The target was a DUF1273 domain-containing protein from Clostridia.

Target sequence: MEATEKRSKTCCFSGHRELPAEKVQQLAAEIEKAVRKLITKHGVCYFGVGGAIGFDTLVAKVLFRMRKSEFPQIKVILVYPFDGYTRWWTREQKREYRMLLPKYDKVVCVVDQGGKEAYLLRNRHLVEGSSYCIYYCTRKEGGTAYTVSYAKARGLHMVGLHV

Starting minibinder sequence: EEEEESGFGGGYSPEEREIIKAMEEFFHFLDEIVENLEREIKNEDLDPEERKIRERILEALERAGSRAHQEFLDRFF

A model of the two together, with the target as the first chain:
């Protein structure tokens, strides 16, 4: 499949690292609804996930369930900034990450070493490889707002989740 | 040379870039402190009471570091 054609069938995600606990179930349902529509109506089959805690992890879990139960053809791709990016994660977050890691169809490391550019490059890589962006952004500023703005400027088909 | 005006990275103000740089330096230094404590804790010759004190300090630094790092990333990335 040519790179341009693959991009036309790829969705990335952007959302906050901290999610309100009481909205997680509803947010998971909204992710599934949006993903199903992209699969069935737009032929999306590649899903790029940033691998952060919070929204990214929730997205990965939803995608793995949908791949197992309904859409075995979809590919879930982890794009992370550098080796060791989970350094400051809690023990529980690291354990969950290790349990999820084998389930990704492909794992891509953006740069060899960390730093501020690695996270920016990871976000850019996700957006530039995609034609669709599903996002959860409740703030006017911050990393998610910045990535969403970039995706809009690049002309991606934007799907905003509101819960 | 050429200015870095294009792309995603060019969207931060000079002030934001300075803050990001300062925070990255802070976490780099914090990581060095934590790694040094971890090495001291693993030293077979370390007195048990001294090890216990270092373990308490390490636990506090890891908790604070985790919270601060998540906030930094969420705000900028």
């Amino acid at each position: 499949m040519e790179a341009t054609e693959k991009r036309s069938k790829t969705c990335c995600f952007s959302g906050h690292r901290e999610l309100p606990a009481e909205k997680v179930q509803q947010l998971a349902a909204e992710i599934e609804k949006a993903v199903r529509k992209l699969i069935t109506k737009h032929g999306v089959c590649y899903f790029g996930v940033g691998g952060a805690i919070g929204f990214d992890t929730l997205v990965a879990k939803v995608l793995f369930r949908m791949r197992k139960s309904e859409f075995p053809q979809i590919k879930v791709i982890l794009v992370y900034p550098f080796d060791g990016y989970t350094r400051w994660w809690t023990r529980e977050q690291k354990r969950e990450y290790r349990m999820l890691l084998p389930k990704y169809d492909k794992v891509v490391c953006v740069v060899d070493q960390g730093g501020k550019e690695a996270y920016l490059l990871r976000n850019r890589h996700l957006v530039e490889g995609s034609s669709y962006c599903i996002y959860y952004c409740t703030r006017k500023e911050g990393g998610t707002a910045y990535t969403v703005s970039y995706a809009k400027a690049r002309g991606l088909h934007m799907v905003g989740l509101h819960v | 040379e050429e200015e870095e005006e294009s792309g995603f990275g060019g969207g931060y103000s000079p002030e934001e870039r300075e803050i990001i740089k300062a925070m990255e330096e802070f976490f780099h230094f914090l990581d060095e402190i934590v790694e040094n404590l971890e090495r001291e804790i693993k030293n077979e010759d370390l007195d048990p009471e001294e090890r216990k004190i270092r373990e308490r300090i390490l636990e506090a630094l890891e908790r604070a570091g985790s919270r601060a790092h998540q906030e930094f990333l969420d705000r900028f990335f």

All structures and changes in binding described here were predicted by computation, and none was measured.

## Mutant 1: G7L, L73H

The starting design served as the first reference. Its Gly7 had no steady target contact, while Leu73 packed against target Arg17 and Tyr119 and hydrogen-bonded to Arg17 through its backbone.

Predicted affinity was far lower, and no reliable binding pose emerged. A polar histidine may have suited that site poorly, although the two mutations were not separated.

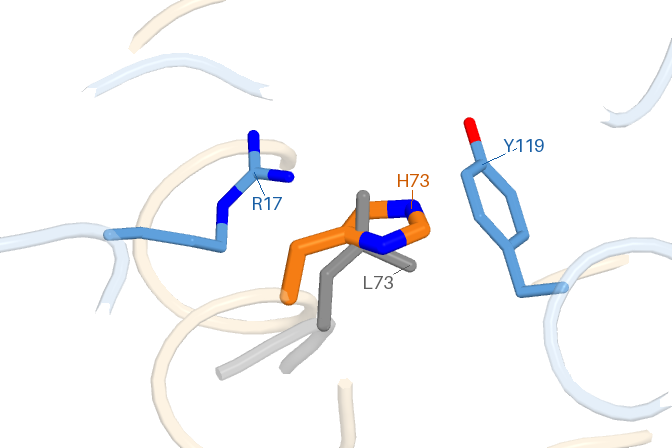
L73H beside target Arg17 and Tyr119, with the old side chain gray, the new one orange and target residues blue. Here and below, any dashes link polar atoms that lie close in one sampled model; only those that persist from model to model count as bonds in the text.

## Mutant 2: K21N, Q70L

Binder Lys21 made no lasting contact, and Gln70 rested on target Ile53.

The pair raised predicted affinity and became the reference. Leu70 packed on target Ile53 and Glu18, Asn21 grazed Lys116, and binder Arg67 gained a salt bridge to Glu18, though Glu71 also neared that like charge. Leucine plausibly suited the nonpolar Ile53, while losing Lys21 may have eased repulsion from Lys116.

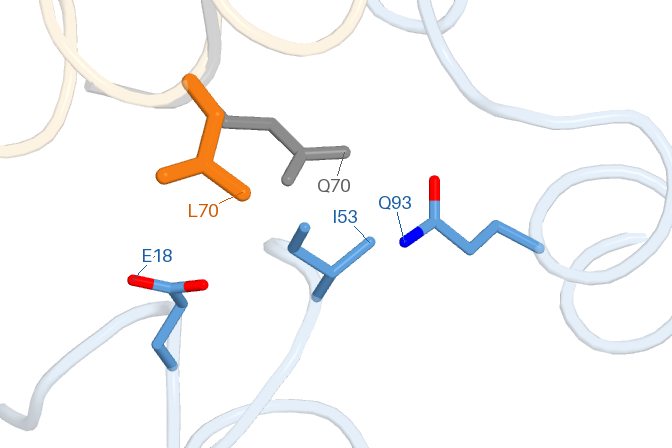
Q70L with target Glu18, Ile53 and Gln93.

## Mutant 3: S66A, R75E

Binder Ser66 hydrogen-bonded to the backbone of target Trp88, and Arg75 made a backbone-to-backbone hydrogen bond with target Gly143.

Predicted affinity was essentially unchanged, so the reference stayed. Ala66 lost its hydrogen bond. Glu75 kept the backbone bond and paired with target Arg139, while binder Asp74 switched its salt bridge from Arg139 to Arg17. Gains and losses may have cancelled.

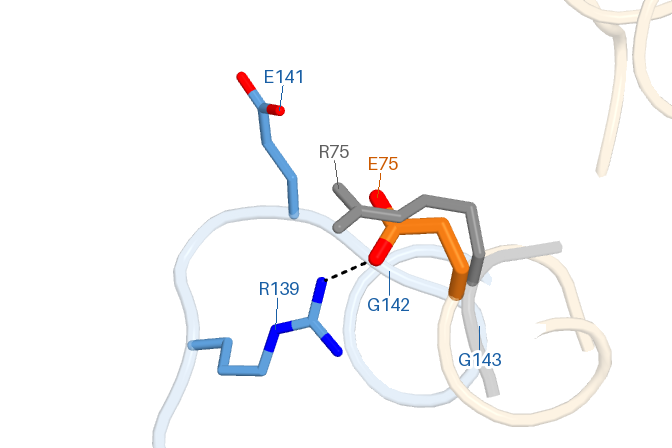
R75E with target Arg139, Glu141, Gly142 and Gly143.

## Mutant 4: F8W, F27W, E71H, F76Q

In the reference, Phe8 lay against target Leu120 and Phe27 against Trp88. Binder Glu71 sat near the like-charged target Glu18, and Phe76 brushed Gly143.

Predicted affinity fell steeply, and the mutant was dropped. It could not be placed on the target with confidence. The bulkier tryptophans may have crowded the interface, but any of the four mutations could have contributed.

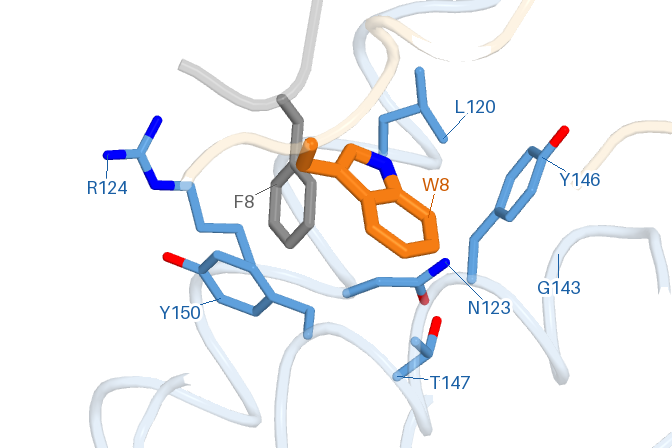
F8W with target residues including Leu120, Tyr146 and Tyr150.

## Mutant 5: E24V, R75A

Binder Glu24 packed on target Lys116, and Arg75 held target Gly143 through its backbone.

Predicted affinity stayed level, and neither mutation was kept. Val24 only skimmed Lys116, while Ala75 preserved the bond to Gly143. Backbone hydrogen bonds need no particular side chain, which probably explained why position 75 tolerated both alanine and glutamate.

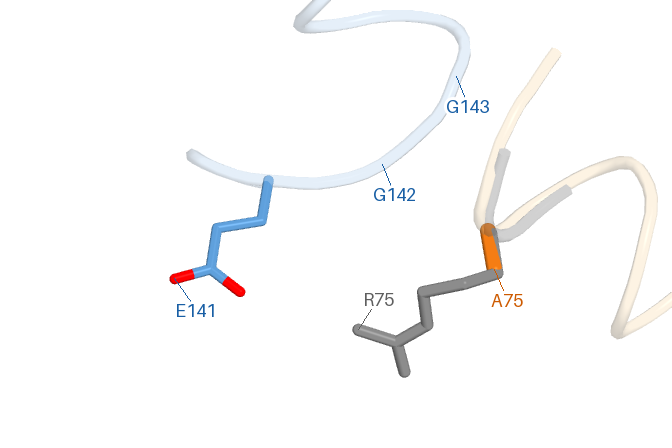
R75A with target Glu141, Gly142 and Gly143.

## Mutant 6: E2D, G7L, F8L, L58V

Binder Glu2 and Leu58 had no steady target contacts. On the first helix, Gly7 grazed target Arg124 and Phe8 packed on Leu120.

Predicted affinity was higher, and all four mutations entered the reference. Leu7 packed on target Leu120, Leu121 and Arg124, and Leu8 on Lys116 and Leu120. Binder Asp74 gained a backbone hydrogen bond to target Arg139, while Asp2 and Val58 made no contact. Covering the target's leucine pair was the likeliest benefit. The presence of G7L here also shifted suspicion in mutant 1 toward L73H.

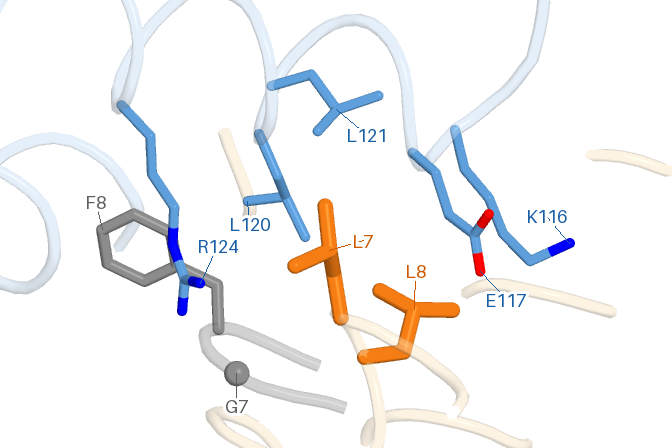
F8L and G7L, with the old binder laid onto the new pose, beside target Lys116, Glu117, Leu120, Leu121 and Arg124.

## Mutant 7: E24Y, V34Y, L70D, L73W

Binder Glu24 now held target Lys116 by packing, a salt bridge and a hydrogen bond to its backbone. Val34 lightly touched target Arg87 and Trp88, Leu70 packed on Arg17 and Ile53, and Leu73 retained its contacts with Arg17 and Tyr119.

The result was a far lower predicted affinity, with no dependable pose, and the reference stood. Large rings may have caused crowding, and Asp70 would have brought a charge near the nonpolar Ile53. No single cause could be identified.

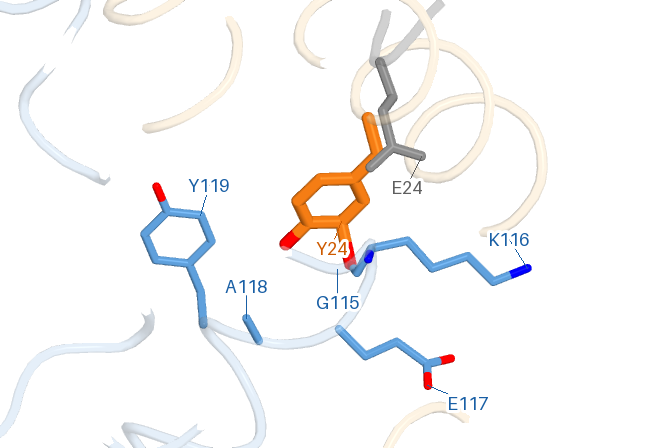
E24Y beside target residues Gly115 to Tyr119.

## Mutant 8: G11V, F27L, D74E

Binder Gly11 scarcely reached target Tyr146, and Phe27 packed on Trp88. Asp74 packed on target Arg17, hydrogen-bonded to its backbone and engaged Arg139 by a salt bridge and a hydrogen bond, but lay near the acidic Glu18.

Predicted affinity rose, making this the reference. Val11 packed on target Leu120 and Tyr146, and Leu27 still met Trp88. Glu74 left Arg139 for a salt bridge with Arg17, kept the bond to that residue's backbone, and hydrogen-bonded to His16 and, backbone to backbone, Gly143. Binder His69 gained a hydrogen bond to target Tyr119, although Tyr12 left Leu120 and Leu70 left Ile53. Both glutamate's longer reach and valine's nonpolar surface could have helped.

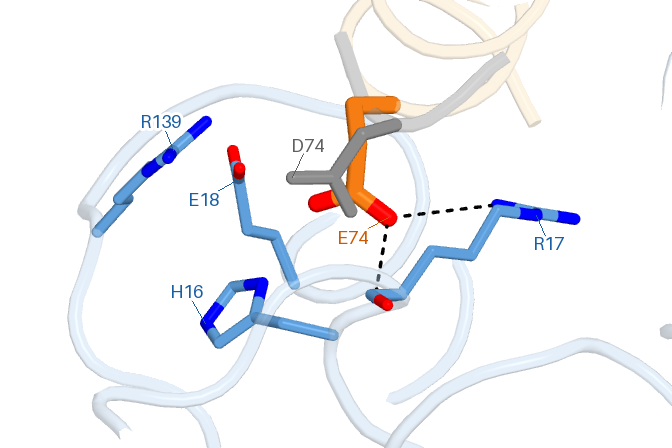
D74E with target His16, Arg17, Glu18 and Arg139.

## Mutant 9: D31G, R67K, L73H, R75A

Binder Asp31 packed on target Arg87 and Trp88 and formed a salt bridge with Arg87, while Arg67 paired with target Glu18. Leu73 lay on target Arg17 and Tyr119, and Arg75 bonded to the Gly143 backbone.

This combination lowered predicted affinity and was set aside. Gly31, Lys67 and Ala75 kept little or no contact. His73 stayed on Arg17 and Tyr119, but binder His69 lost its bond to Tyr119, Glu74 its packing on Arg17, and Glu24 its salt bridge to Lys116. The cost could have come from lost charge pairs or from histidine unsettling its neighbors.

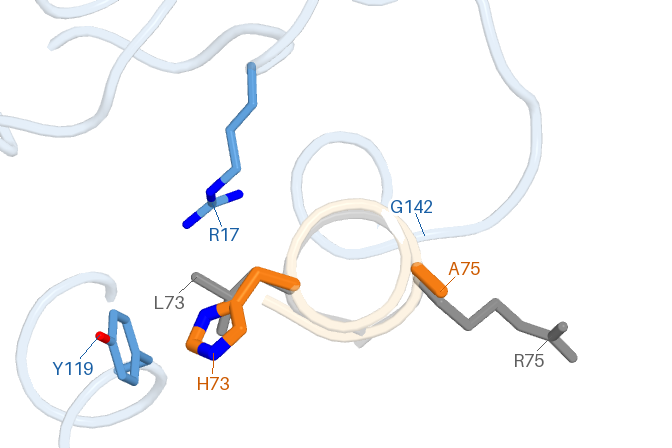
L73H and R75A with target Arg17, Tyr119 and Gly142.

## Mutant 10: E24D, D31G, E74M, F76Y

Binder Glu24 and Asp31 formed salt bridges with target Lys116 and Arg87, respectively. Glu74 bonded to target His16, Arg17 and Gly143, and Phe76 grazed Gly143.

Predicted affinity was lower, leaving the reference in place. Asp24 retained its salt bridge, Gly31 lost its own, and Tyr76 changed little. Met74 merely packed on target Glu18, and binder residues 75 and 77 lost their backbone bonds to Gly143 and Asn123. Removing the carboxylate at 74 probably dismantled a useful polar network.

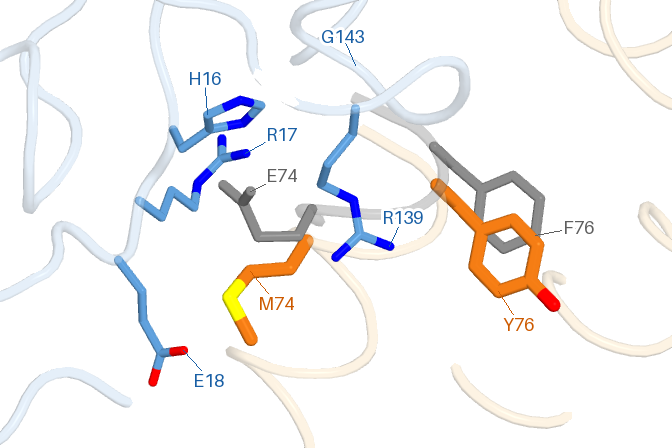
E74M and F76Y with target His16, Arg17, Glu18, Arg139 and Gly143.

## Mutant 11: L7I, E24P, L27Y

Binder Leu7 packed on target Glu117, Leu120 and Leu121, Glu24 held Lys116, and Leu27 leaned on Trp88.

Predicted affinity declined, and the mutations were discarded. Ile7 and Tyr27 kept the same packing partners, whereas Pro24 touched Lys116 without either polar bond. Because valine had been tolerated at 24 in an earlier reference, proline's tendency to distort a helix was a plausible cause, though it was not tested alone.

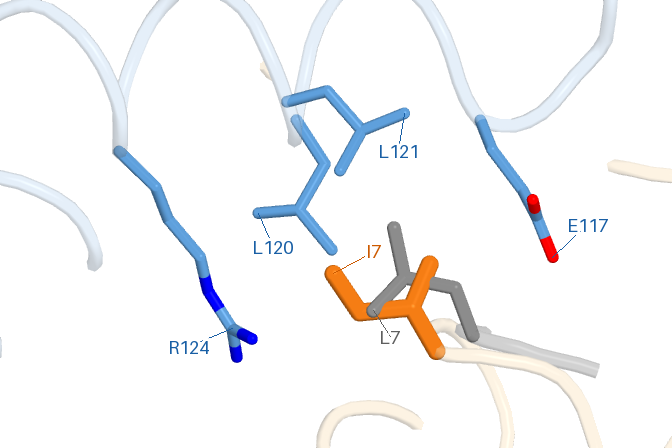
L7I with target Glu117, Leu120, Leu121 and Arg124.

## Mutant 12: D31G, E44G, L73H

Binder Asp31 contacted target Arg87 and Trp88, the loop residue Glu44 had no steady partner, and Leu73 packed on target Arg17 and Tyr119.

The mutant had lower predicted affinity and was not adopted. Gly31 made only faint contact and Gly44 none. His73 kept leucine's partners, but binder Glu24, His69 and Glu74 lost the same interactions as in mutant 9. The repetition pointed to one of the shared mutations, D31G or L73H.

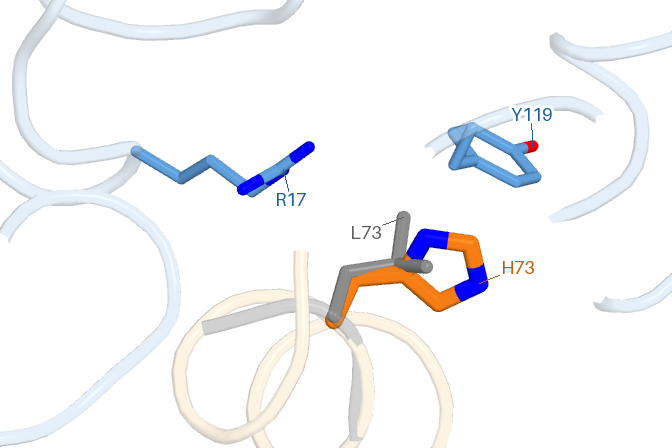
L73H with target Arg17 and Tyr119.

## Mutant 13: S6K, N21E, L70M, F72Y

Binder Ser6 and Phe72 lacked steady contacts. Asn21 hydrogen-bonded to target Lys116, and Leu70 packed on Arg17 and Glu18.

There was no appreciable change in predicted affinity, and the reference was retained. Met70 took over leucine's packing, Glu21 rested on Lys116, Tyr72 brushed it, and Lys6 stayed free. Binder Glu24 lost its polar bonds to Lys116 and His69 its bond to Tyr119, suggesting that these were dispensable or offset by a new salt bridge from Glu74 to target Arg139.

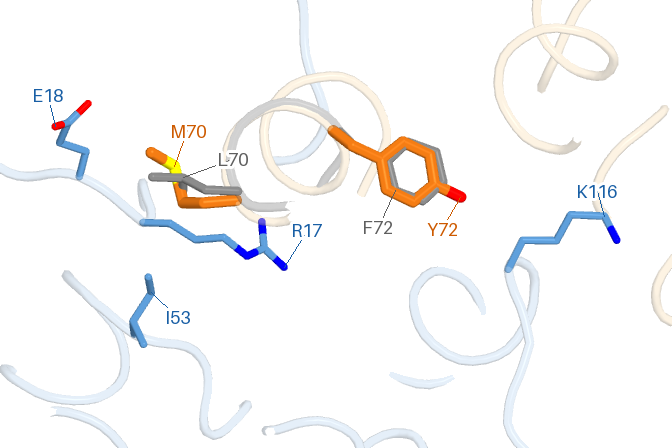
L70M and F72Y with target Arg17, Glu18, Ile53 and Lys116.

## Mutant 14: L30Y, F77A

Binder Leu30 packed on target Trp88. The terminal Phe77 lay against target Lys116, Tyr119 and Leu120, with a backbone hydrogen bond to Asn123.

Predicted affinity dropped sharply, and the reference held. Tyr30 still met Trp88. Ala77 kept Tyr119 and Asn123 but no longer reached Lys116 or Leu120, and binder Glu24 and Arg67 lost their salt bridges. Removing the ring probably left a nonpolar site underfilled, although the larger Tyr30 may have shared the blame.

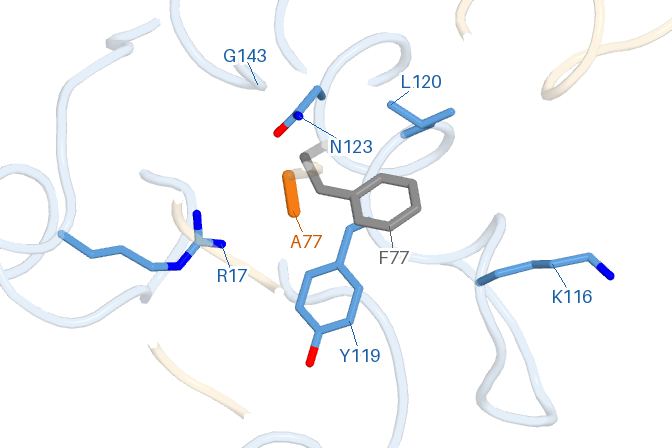
F77A with target Arg17, Lys116, Tyr119, Leu120, Asn123 and Gly143.

## Mutant 15: D31G, R75A

These mutations replaced binder Asp31, the salt-bridge partner of target Arg87, and Arg75, which bonded to the backbone of target Gly143.

Predicted affinity held steady, so the reference remained. Both interactions gave way to glancing contacts, implying that neither was essential. This made L73H the leading suspect in mutants 9 and 12, and strengthened the case against E74M in mutant 10.

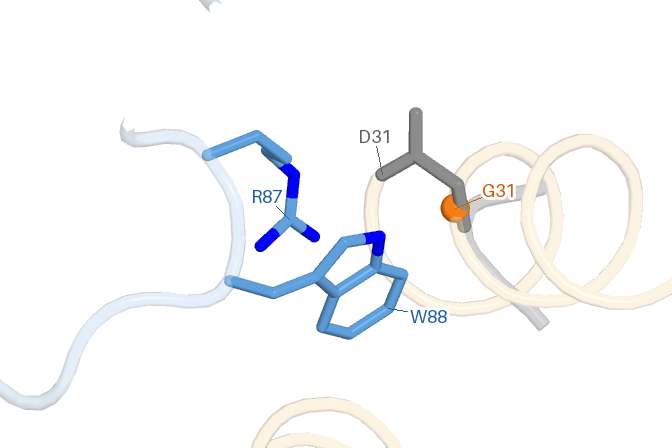
D31G with target Arg87 and Trp88.

## Mutant 16: S6R, D31Y, E62Q

Binder Ser6 had no steady contact, while Asp31 and Glu62 each formed a salt bridge with target Arg87.

Predicted affinity went down, and the mutant was not kept. Tyr31 packed on target Arg87 and Trp88, Gln62 hydrogen-bonded to the backbone of Trp88 and Trp89, and Arg6 remained unengaged. Since Asp31 had been expendable while Glu62 was present, Arg87 may have needed at least one acidic partner, though tyrosine's bulk was another possible cause.

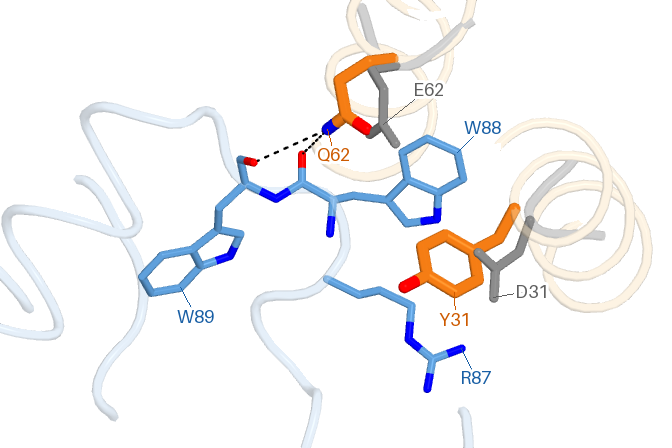
E62Q and D31Y with target Arg87, Trp88 and Trp89.

## What the predictions favored

Mutant 8 was the best design, with a confidently modelled interface and far higher predicted affinity than the start. It carried E2D, G7L, F8L, G11V, K21N, F27L, L58V, Q70L and D74E.

Final sequence: EDEEESLLGGVYSPEEREIINAMEEFLHFLDEIVENLEREIKNEDLDPEERKIRERIVEALERAGSRAHLEFLERFF

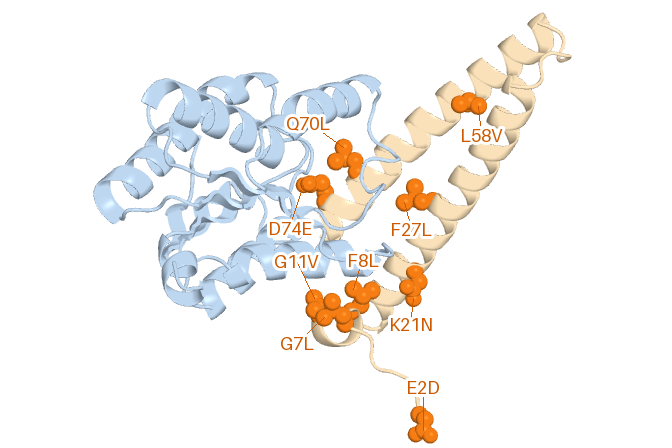
The final complex, with the target pale blue, the binder pale orange and side chains that differ from the start shown as orange spheres.

Because mutations came in groups, the preferences at individual positions remained inferences. The predictions favored aliphatic side chains at binder positions 7, 8 and 11, covering the target surface around Leu120, and a large nonpolar residue at 77 against Tyr119 and Leu120. Near target Arg17, they favored leucine at 73, leucine or methionine at 70, and glutamate at 74, which also reached His16. Leucines at 27 and 30 suited target Trp88, with an acid at 31 or 62 for Arg87. The side chain at 75 mattered little, and the polar bonds from 21 and 24 to target Lys116 appeared replaceable.

The predictions argued against histidine or tryptophan at 73, shrinking Phe77, removing the charge at 74, leaving target Arg87 without an acidic partner, and placing proline at 24 or several bulky rings in the interface at once.